# Tuning a minibinder against a bacterial tRNA methyltransferase

The target is a putative bacterial tRNA (cytidine(34)-2'-O)-methyltransferase. The site of interest is a group of helices and neighboring loops, where nonpolar side chains lie among asparagines and positively charged residues.

Target sequence: MLNIVLVEPEIPNNTGNIGRLCVGTESRLHLIHPFGFKITDAAVKRAGLDYWVHLDRTEYESVEQWAAQVPDASRVFLFSSHAAKSYLDQDFQDGDWLVFGKESVGLASVVLERFPNHLTIPISPLVRSYNLANSVAFVLGEAKRQLR

Starting minibinder, 94 residues: QEELTLREIAERFLREFQRAIEEVEDEPPENEEELERAIDKLDELQQALTEALLFFQLNAGSGGDAQYVLSFVSVAQELQERAQERLFRAAERQ

This is the structural model for those sequences.
């Protein structure tokens, strides 16, 4: 089982779509406040309502509250466009934590300094960045491919 | 043909995705009801794209396949973003 962490997500459709990915892959979703939307927002409901009742999810008031629940910081992987190592080169294990930042600016420096392992998603020259839900799909798909 | 390659499946998806995006763009909304239906359709397409990406990445057989999926998705994401921008501009006129 993998753990997907969204730090301060801003766009409800992305969070809803990620929730659906987590249900379909039997993964846990961890949401760290503040959000740019309400969980009951129509867009979040529209994107994932039929899966929301099956979603194993936890909300946290802060990164510090969430980090206190992490048993092994060496199995936390923070996604950043500045990291040197691709997720394609990382060996994933059951119980790993895959951490994604907010849509506008990614993960804050204080979060990146909290954990040692940073990974990147190789970016095609056709785009400046990938949509957050698409980013999660890439990483979760690869990690699950490895664990099959 | 009993089995399609990952690339053939992805190419078929992209063609269908592009067609669906173009259908939304070809019918600019003229009122709030049409605008809401267009937004819902683009949301459905984004969800379909995200689920397809999970499938493609899960089934990539090699590093080359994974890189292909990343570049293929870039095209699909650009189509989605273009349609969203056009829809936003249409909404400003109402």

The binder's second helix runs from target R46, past N13, N17 and R20, across L21 and F138, to K144, R145 and R148. Its third helix also meets target F138 and covers the loop containing P122, V127 and Y130.

All structures and binding outcomes here are predictions drawn from modeled interfaces, not measurements. Each mutant is made from the running best, initially the starting design, and compared with it. Mutations are always in the binder.

## 1. L58→D

L58, in helix 2, rests against target K144, R145 and R148. With aspartate there, predicted affinity decreases sharply, and the starting design stays.

No reliable bound structure emerges. An acid might seem suited to these basic neighbors, but lysine and arginine also have long hydrocarbon stems, which leucine probably covers better than a short, charged group can.

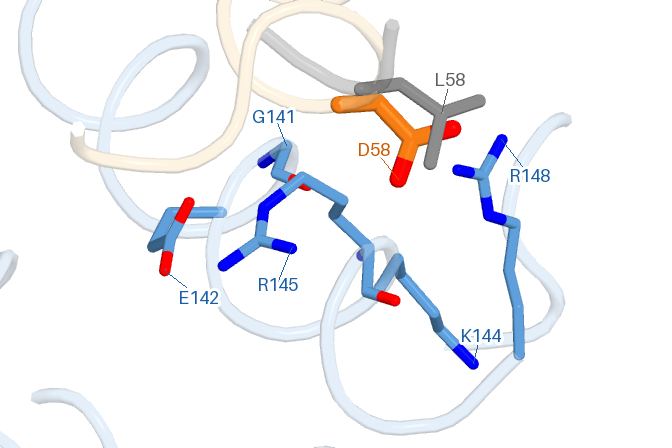
L58→D is overlaid on the earlier pose near target K144, R145 and R148, with the old side chain gray, the new one orange and target residues blue. These views use one predicted model apiece and draw its polar contacts as dashes; the description keeps to bonds found in a majority of the models.

## 2. S74→A

S74, in helix 3, hydrogen-bonds to target S124 and Y130. The calculation favors alanine, and this mutant becomes the running best.

A74 gives up those bonds and sits against target V127 and Y130. A buried hydroxyl must repay the cost of leaving water, so a small nonpolar group may suit this spot better.

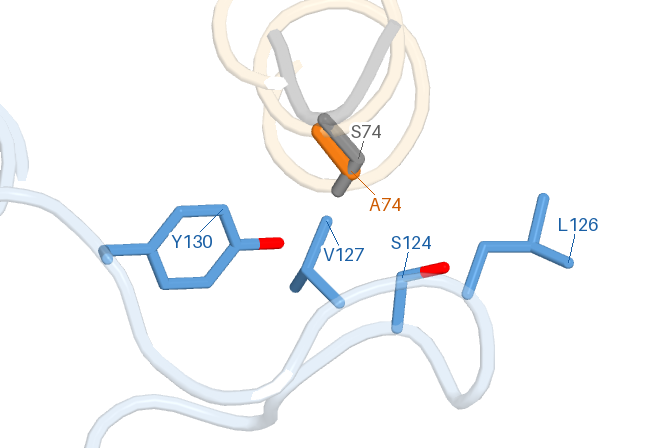
S74→A is shown beside target S124, V127 and Y130.

## 3. E51→Q

E51, in helix 2, forms a salt bridge with target R20. Computed binding is about the same with glutamine, and the mutation is not kept.

Q51 only grazes target R20 and L21. The salt bridge apparently adds little, as is common where water competes for the charges.

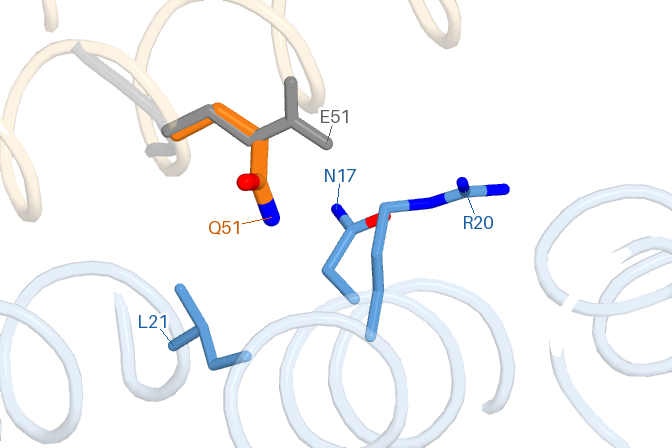
E51→Q appears with target N17, R20 and L21.

## 4. L53→S + Q57→W + L70→F + E78→D

Binder L53, Q57 and L70 all touch target F138. Q57 also hydrogen-bonds to target Y87, while E78 meets target V127. This combination is expected to be a far weaker binder and is dropped.

The model cannot place it with confidence. Serine removes nonpolar surface, while the new aromatic rings may crowd target F138, but no single mutation can be blamed.

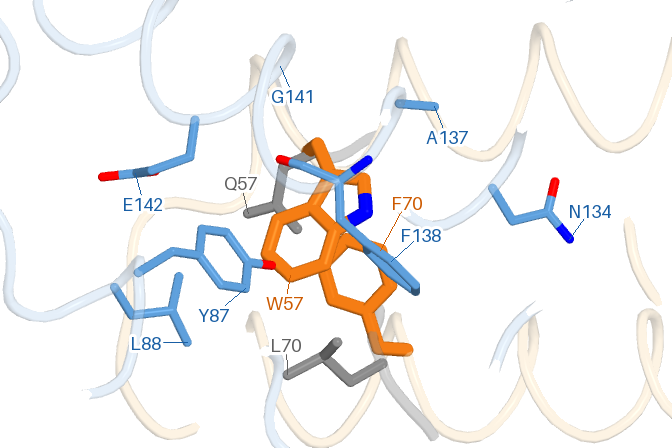
Q57→W + L70→F is overlaid on the earlier pose near target Y87, L88 and F138.

## 5. A60→Y

A60, in the loop after helix 2, has a backbone hydrogen bond with target R145. Tyrosine leaves predicted affinity essentially unchanged, so alanine stays.

Y60 makes no lasting contact with the target, which suggests that the original bond contributes little.

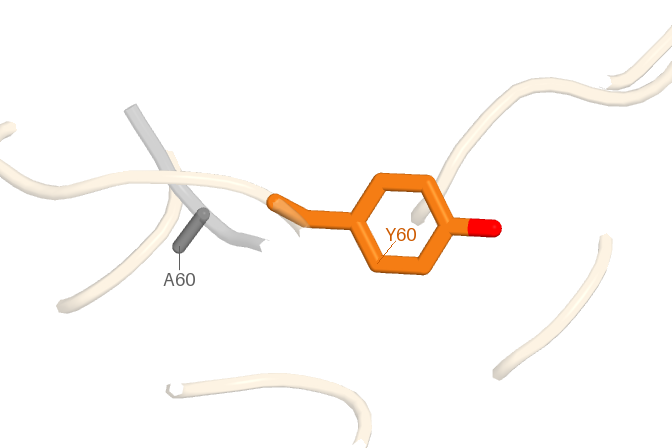
A60→Y is shown with no target residue close enough to draw.

## 6. Q46→H

Q46, in helix 2, lightly brushes target N17 and N131. Computed binding goes down with histidine, and the running best stands.

H46 hydrogen-bonds to target N17, N131 and N134, while binder T50 loses its bond to N134. The new bonds may not repay the cost of burying and rearranging polar groups, though the contacts alone do not explain the decline.

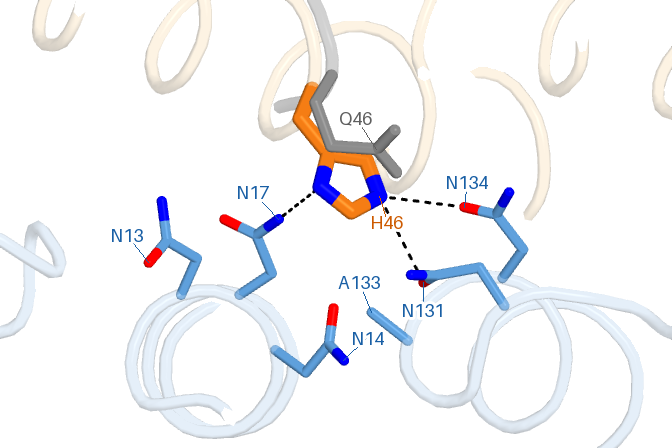
Q46→H is drawn among target N17, N131 and N134.

## 7. Q46→E + L70→A + A74→F + Q77→S

Q46 lies near target N17 and N131. In helix 3, L70 contacts target P122, Y130 and F138, A74 meets target V127 and Y130, and Q77 hydrogen-bonds to the target backbone at S129 and N131. The calculation strongly disfavors this mutant, which is discarded.

There is no dependable pose to inspect. A cavity at position 70, crowding at 74 and lost reach at 77 are all plausible causes.

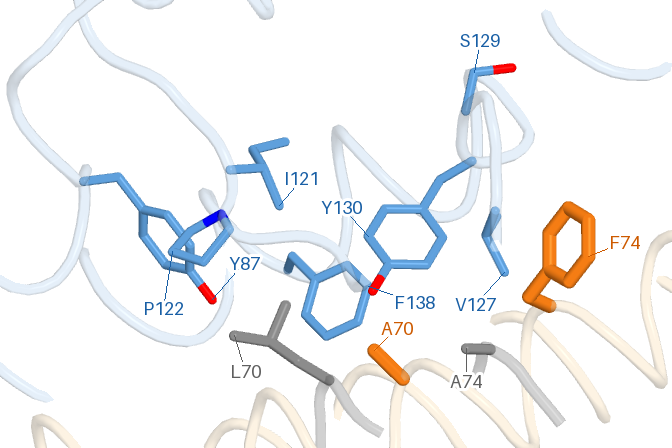
L70→A + A74→F is shown against target P122, V127, Y130 and F138.

## 8. Q46→H + Q47→G + Q57→M + E78→K

Q46 skims target N17 and N131, and Q47 hydrogen-bonds to target R20. Q57 bonds to target Y87 while lying over F138, G141 and E142, and E78 touches target V127. Predicted affinity increases, and all four mutations enter the running best.

H46 now bonds to target N13, N131 and N134, while G47 scarcely reaches N17. M57 keeps glutamine's contacts except with Y87, and K78 still meets V127. Binder D43 gains packing against target N13, while binder T50 loses its L21 contact and N134 bond.

Methionine may suit the nonpolar surface around target F138, but its effect is not isolated. Since Q46→H alone is disfavored, its companions presumably either outweigh it or change how it fits.

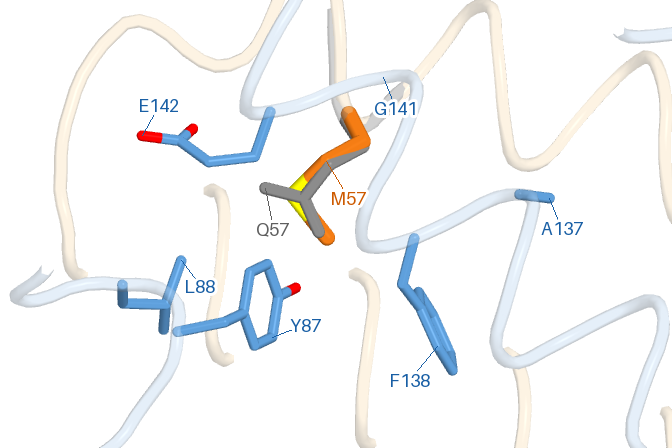
Q57→M is shown with target Y87, F138, G141 and E142.

## 9. A60→Y

In the new running best, A60 makes only faint contact with target R145. Here the tyrosine mutant is expected to be a weaker binder, and it is set aside.

Y60 just reaches target R148. Contacts shift farther away: binder T50 regains its bond to target N134, for example, while binder H46 loses its bond to N131 and binder D43 its packing against N13. A small repositioning of helix 2 may be responsible.

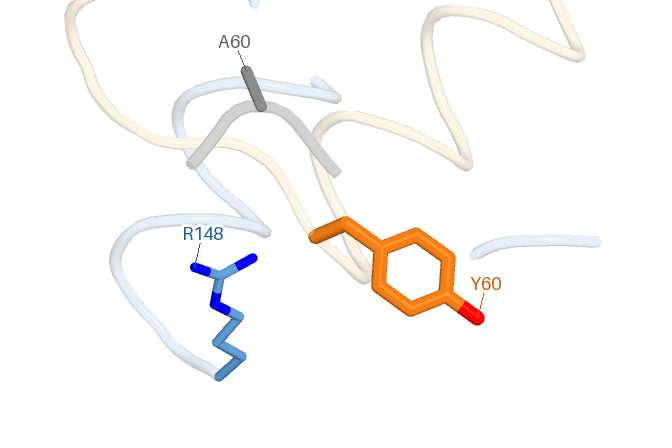
A60→Y appears near target R148, with the old binder overlaid on the new pose.

## 10. E51→Q

E51 still lies against target R20 and pairs with its charge. The calculation shows no real preference for either residue, so glutamate remains.

Q51 stays against R20 without the salt bridge, again suggesting that the charge is dispensable.

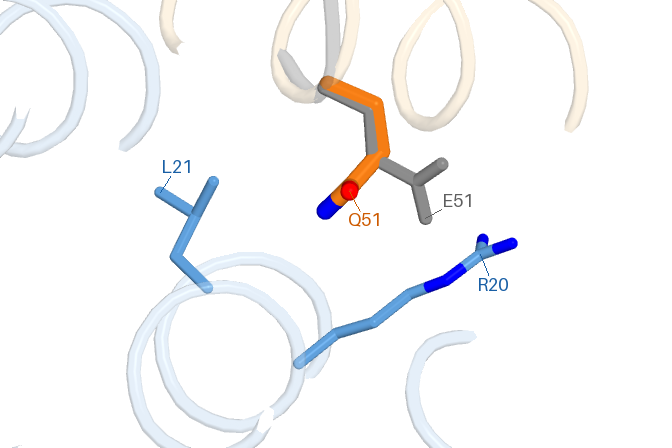
E51→Q is drawn beside target R20 and L21.

## 11. E51→K + L70→I + A74→L + K78→V

E51 pairs with target R20, and L70 nestles against target P122, Y130 and F138. A74 touches target L126 and V127, and K78 also meets V127. Computed binding goes down steeply, and none of these mutations is kept.

No trustworthy complex is predicted. Lysine may repel target R20, and leucine at 74 may push the target loop away, but these effects cannot be separated from the other changes.

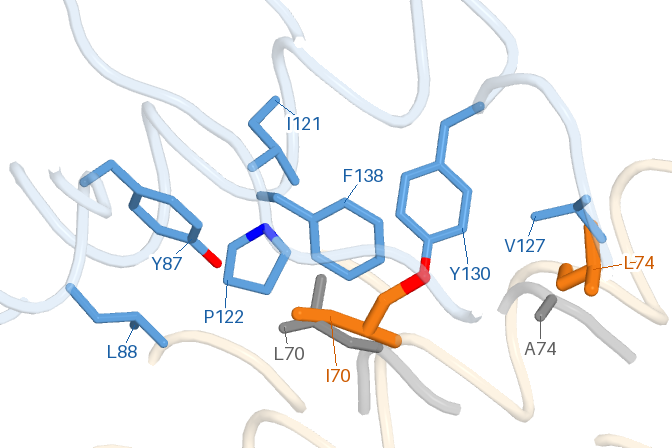
L70→I + A74→L is shown with target P122, V127, Y130 and F138.

## 12. L53→I

L53, in helix 2, sits against target N134, A137 and F138. Isoleucine is favored by the calculation and joins the running best.

I53 touches the same residues. Nearby, binder T50 gains contact with target L21, binder M57 trades target E142 for Y87, and binder V73 loses target N134. Branching closer to the backbone may let the helix settle more snugly.

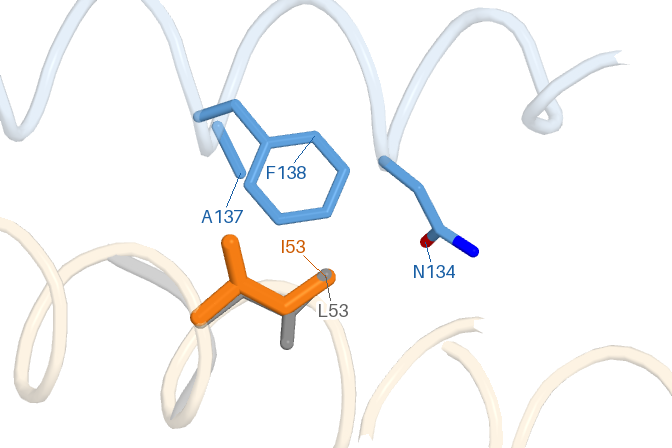
L53→I is drawn against target N134, A137 and F138.

## 13. H46→Q + G47→A + A48→I + I53→V

H46 hydrogen-bonds to target N131 and N134, G47 grazes target N17, A48 has no persistent partner, and I53 covers target N134, A137 and F138. Predicted affinity holds roughly level, leaving the running best in place.

Q46 bonds to target N134, A47 brushes N17 and R20, I48 stays clear, and V53 keeps isoleucine's partners. Target N134 gains a bond with binder T50 and loses one with binder Q77. The changes may each be mild, or they may cancel.

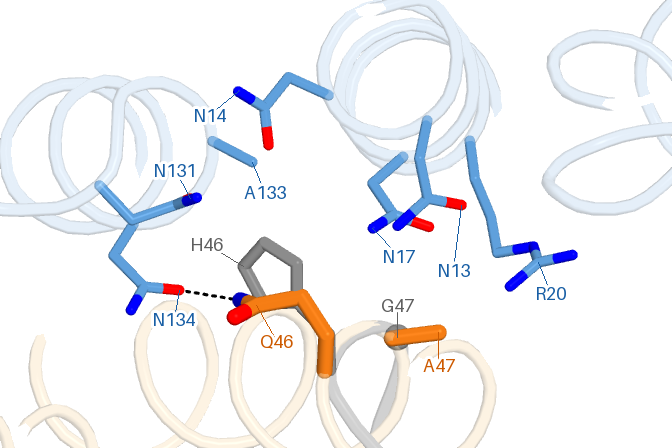
H46→Q + G47→A appears near target N17, R20, N131 and N134.

## 14. I9→Q

I9, in helix 1, has no sustained contact with the target. Computed binding hardly moves, and the mutation is not adopted.

Q9 has no steady target partner either, which probably explains the result. This says little about its effect on the binder's own stability.

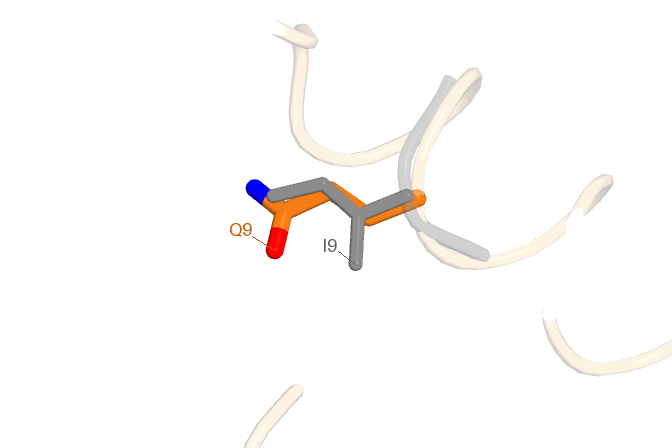
I9→Q is shown with no target residue within drawing range.

## 15. T50→V

T50, in helix 2, touches target L21 and A133. The valine mutant is expected to bind about equally well, so threonine stays.

V50 keeps both contacts and adds target N17, while binder L54 loses target L140. Valine and threonine have similar shapes, so shape may matter more here than the hydroxyl.

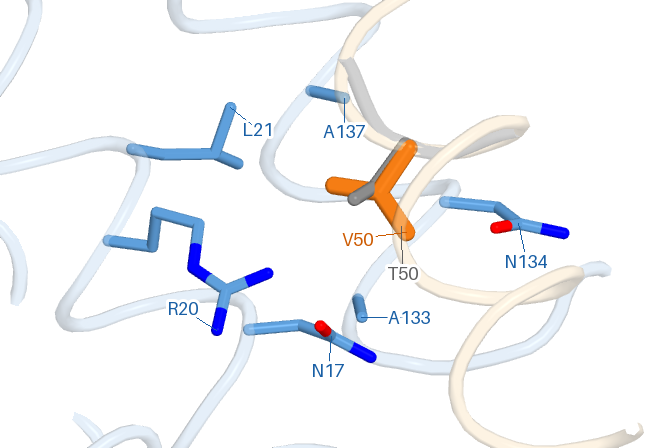
T50→V is drawn among target N17, L21 and A133.

## 16. L58→S + A60→V + L70→M + A74→R

L58 lies along target K144 and R145, with A60 just reaching R145. L70 meets target P122, Y130 and F138, and A74 fits against target L126, V127 and Y130. Predicted affinity decreases greatly, and the mutant is dropped.

Its placement is too uncertain to read contacts from. Losing leucine at 58 and forcing arginine into alanine's space are both likely liabilities, though neither substitution is tested alone.

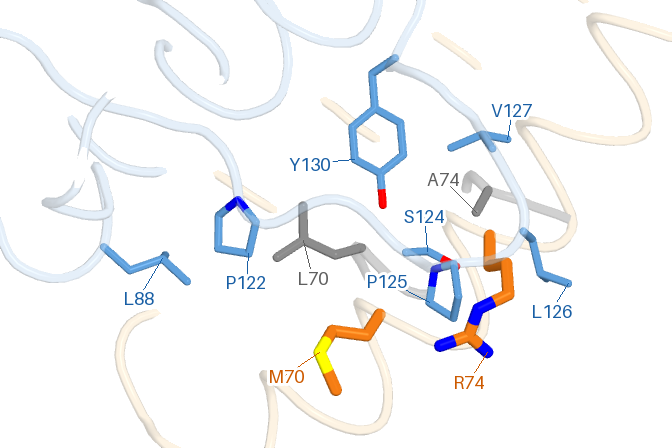
L70→M + A74→R is overlaid on the earlier pose near target P122, L126, V127 and Y130.

## 17. I53→E

I53 rests on target N134, A137 and F138. Glutamate is heavily disfavored by the calculation, and isoleucine is retained.

The model finds no convincing bound arrangement. Leucine, isoleucine and valine all fit here, so the probable cause is burying a charge against a largely nonpolar surface.

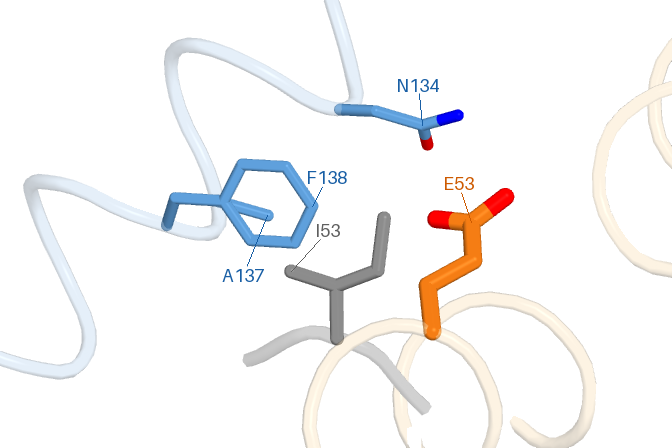
I53→E is shown beside target N134, A137 and F138.

## 18. A60→Y

A60 remains in glancing contact with target R145. With tyrosine, computed binding is about unchanged, and the mutation is not carried forward.

Y60 now lies against target E142 and R145 and hydrogen-bonds to both. At this edge of the interface, such contacts may merely offset lost hydration and flexibility.

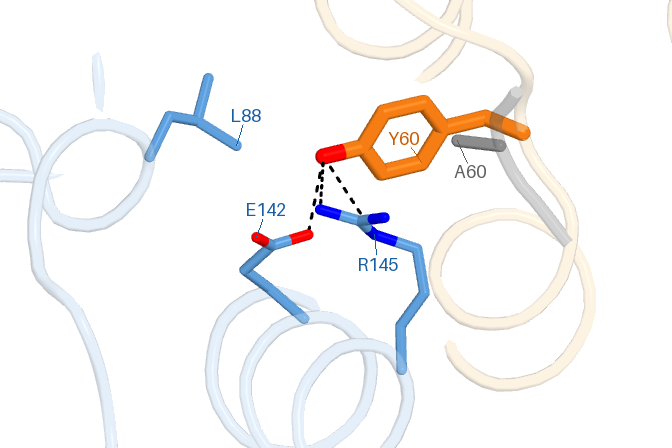
A60→Y appears with target L88, E142 and R145.

## The final design

The best design overall is mutant 12, carrying Q46→H + Q47→G + L53→I + Q57→M + S74→A + E78→K. It is expected to be a far stronger binder than the start, and its interface is modeled with confidence.

Final sequence: QEELTLREIAERFLREFQRAIEEVEDEPPENEEELERAIDKLDELHGALTEAILFFMLNAGSGGDAQYVLSFVAVAQKLQERAQERLFRAAERQ

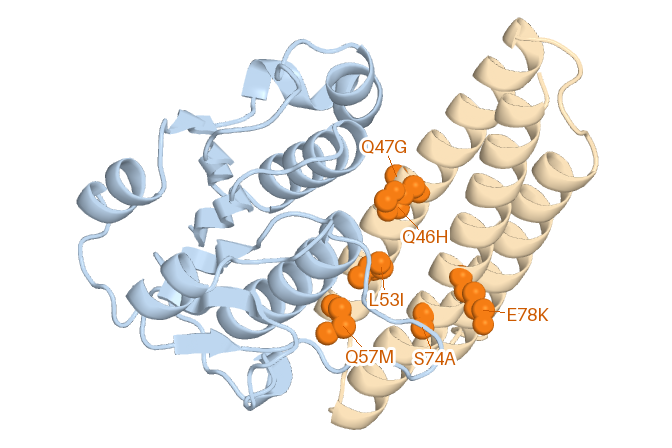
The whole final complex is shown with the target pale blue, the binder pale orange and side chains that differ from the start as orange spheres.

## What this target wants from a binder

The predictions favor a nonpolar core around target F138, formed by binder I53, M57, L70 and V73. Position 53 suits a branched hydrocarbon, with isoleucine preferred to leucine, while methionine at 57 is supported only as part of a combination. Binder T50 and L54 extend this surface toward target L21, and valine serves about equally well at 50. Binder L58 covers target K144 and R145, and alanine is preferred to serine at 74, against the target loop.

Polar contacts border the core. Binder Q77 reaches the target backbone at S129 and N131, and histidine or glutamine at 46 can bond to target N134, with histidine's value apparently depending on context. The charge at binder position 51 seems optional, and tyrosine at 60 brings no predicted gain in any background tried.

The calculations argue most directly against acidic residues at binder positions 53 and 58. They also strongly disfavor every mutant that replaces L70, including all those with a bulky residue at 74, although these changes always come with others. The safest reading is to keep L70, keep position 74 small, and value close nonpolar fit above extra hydrogen bonds.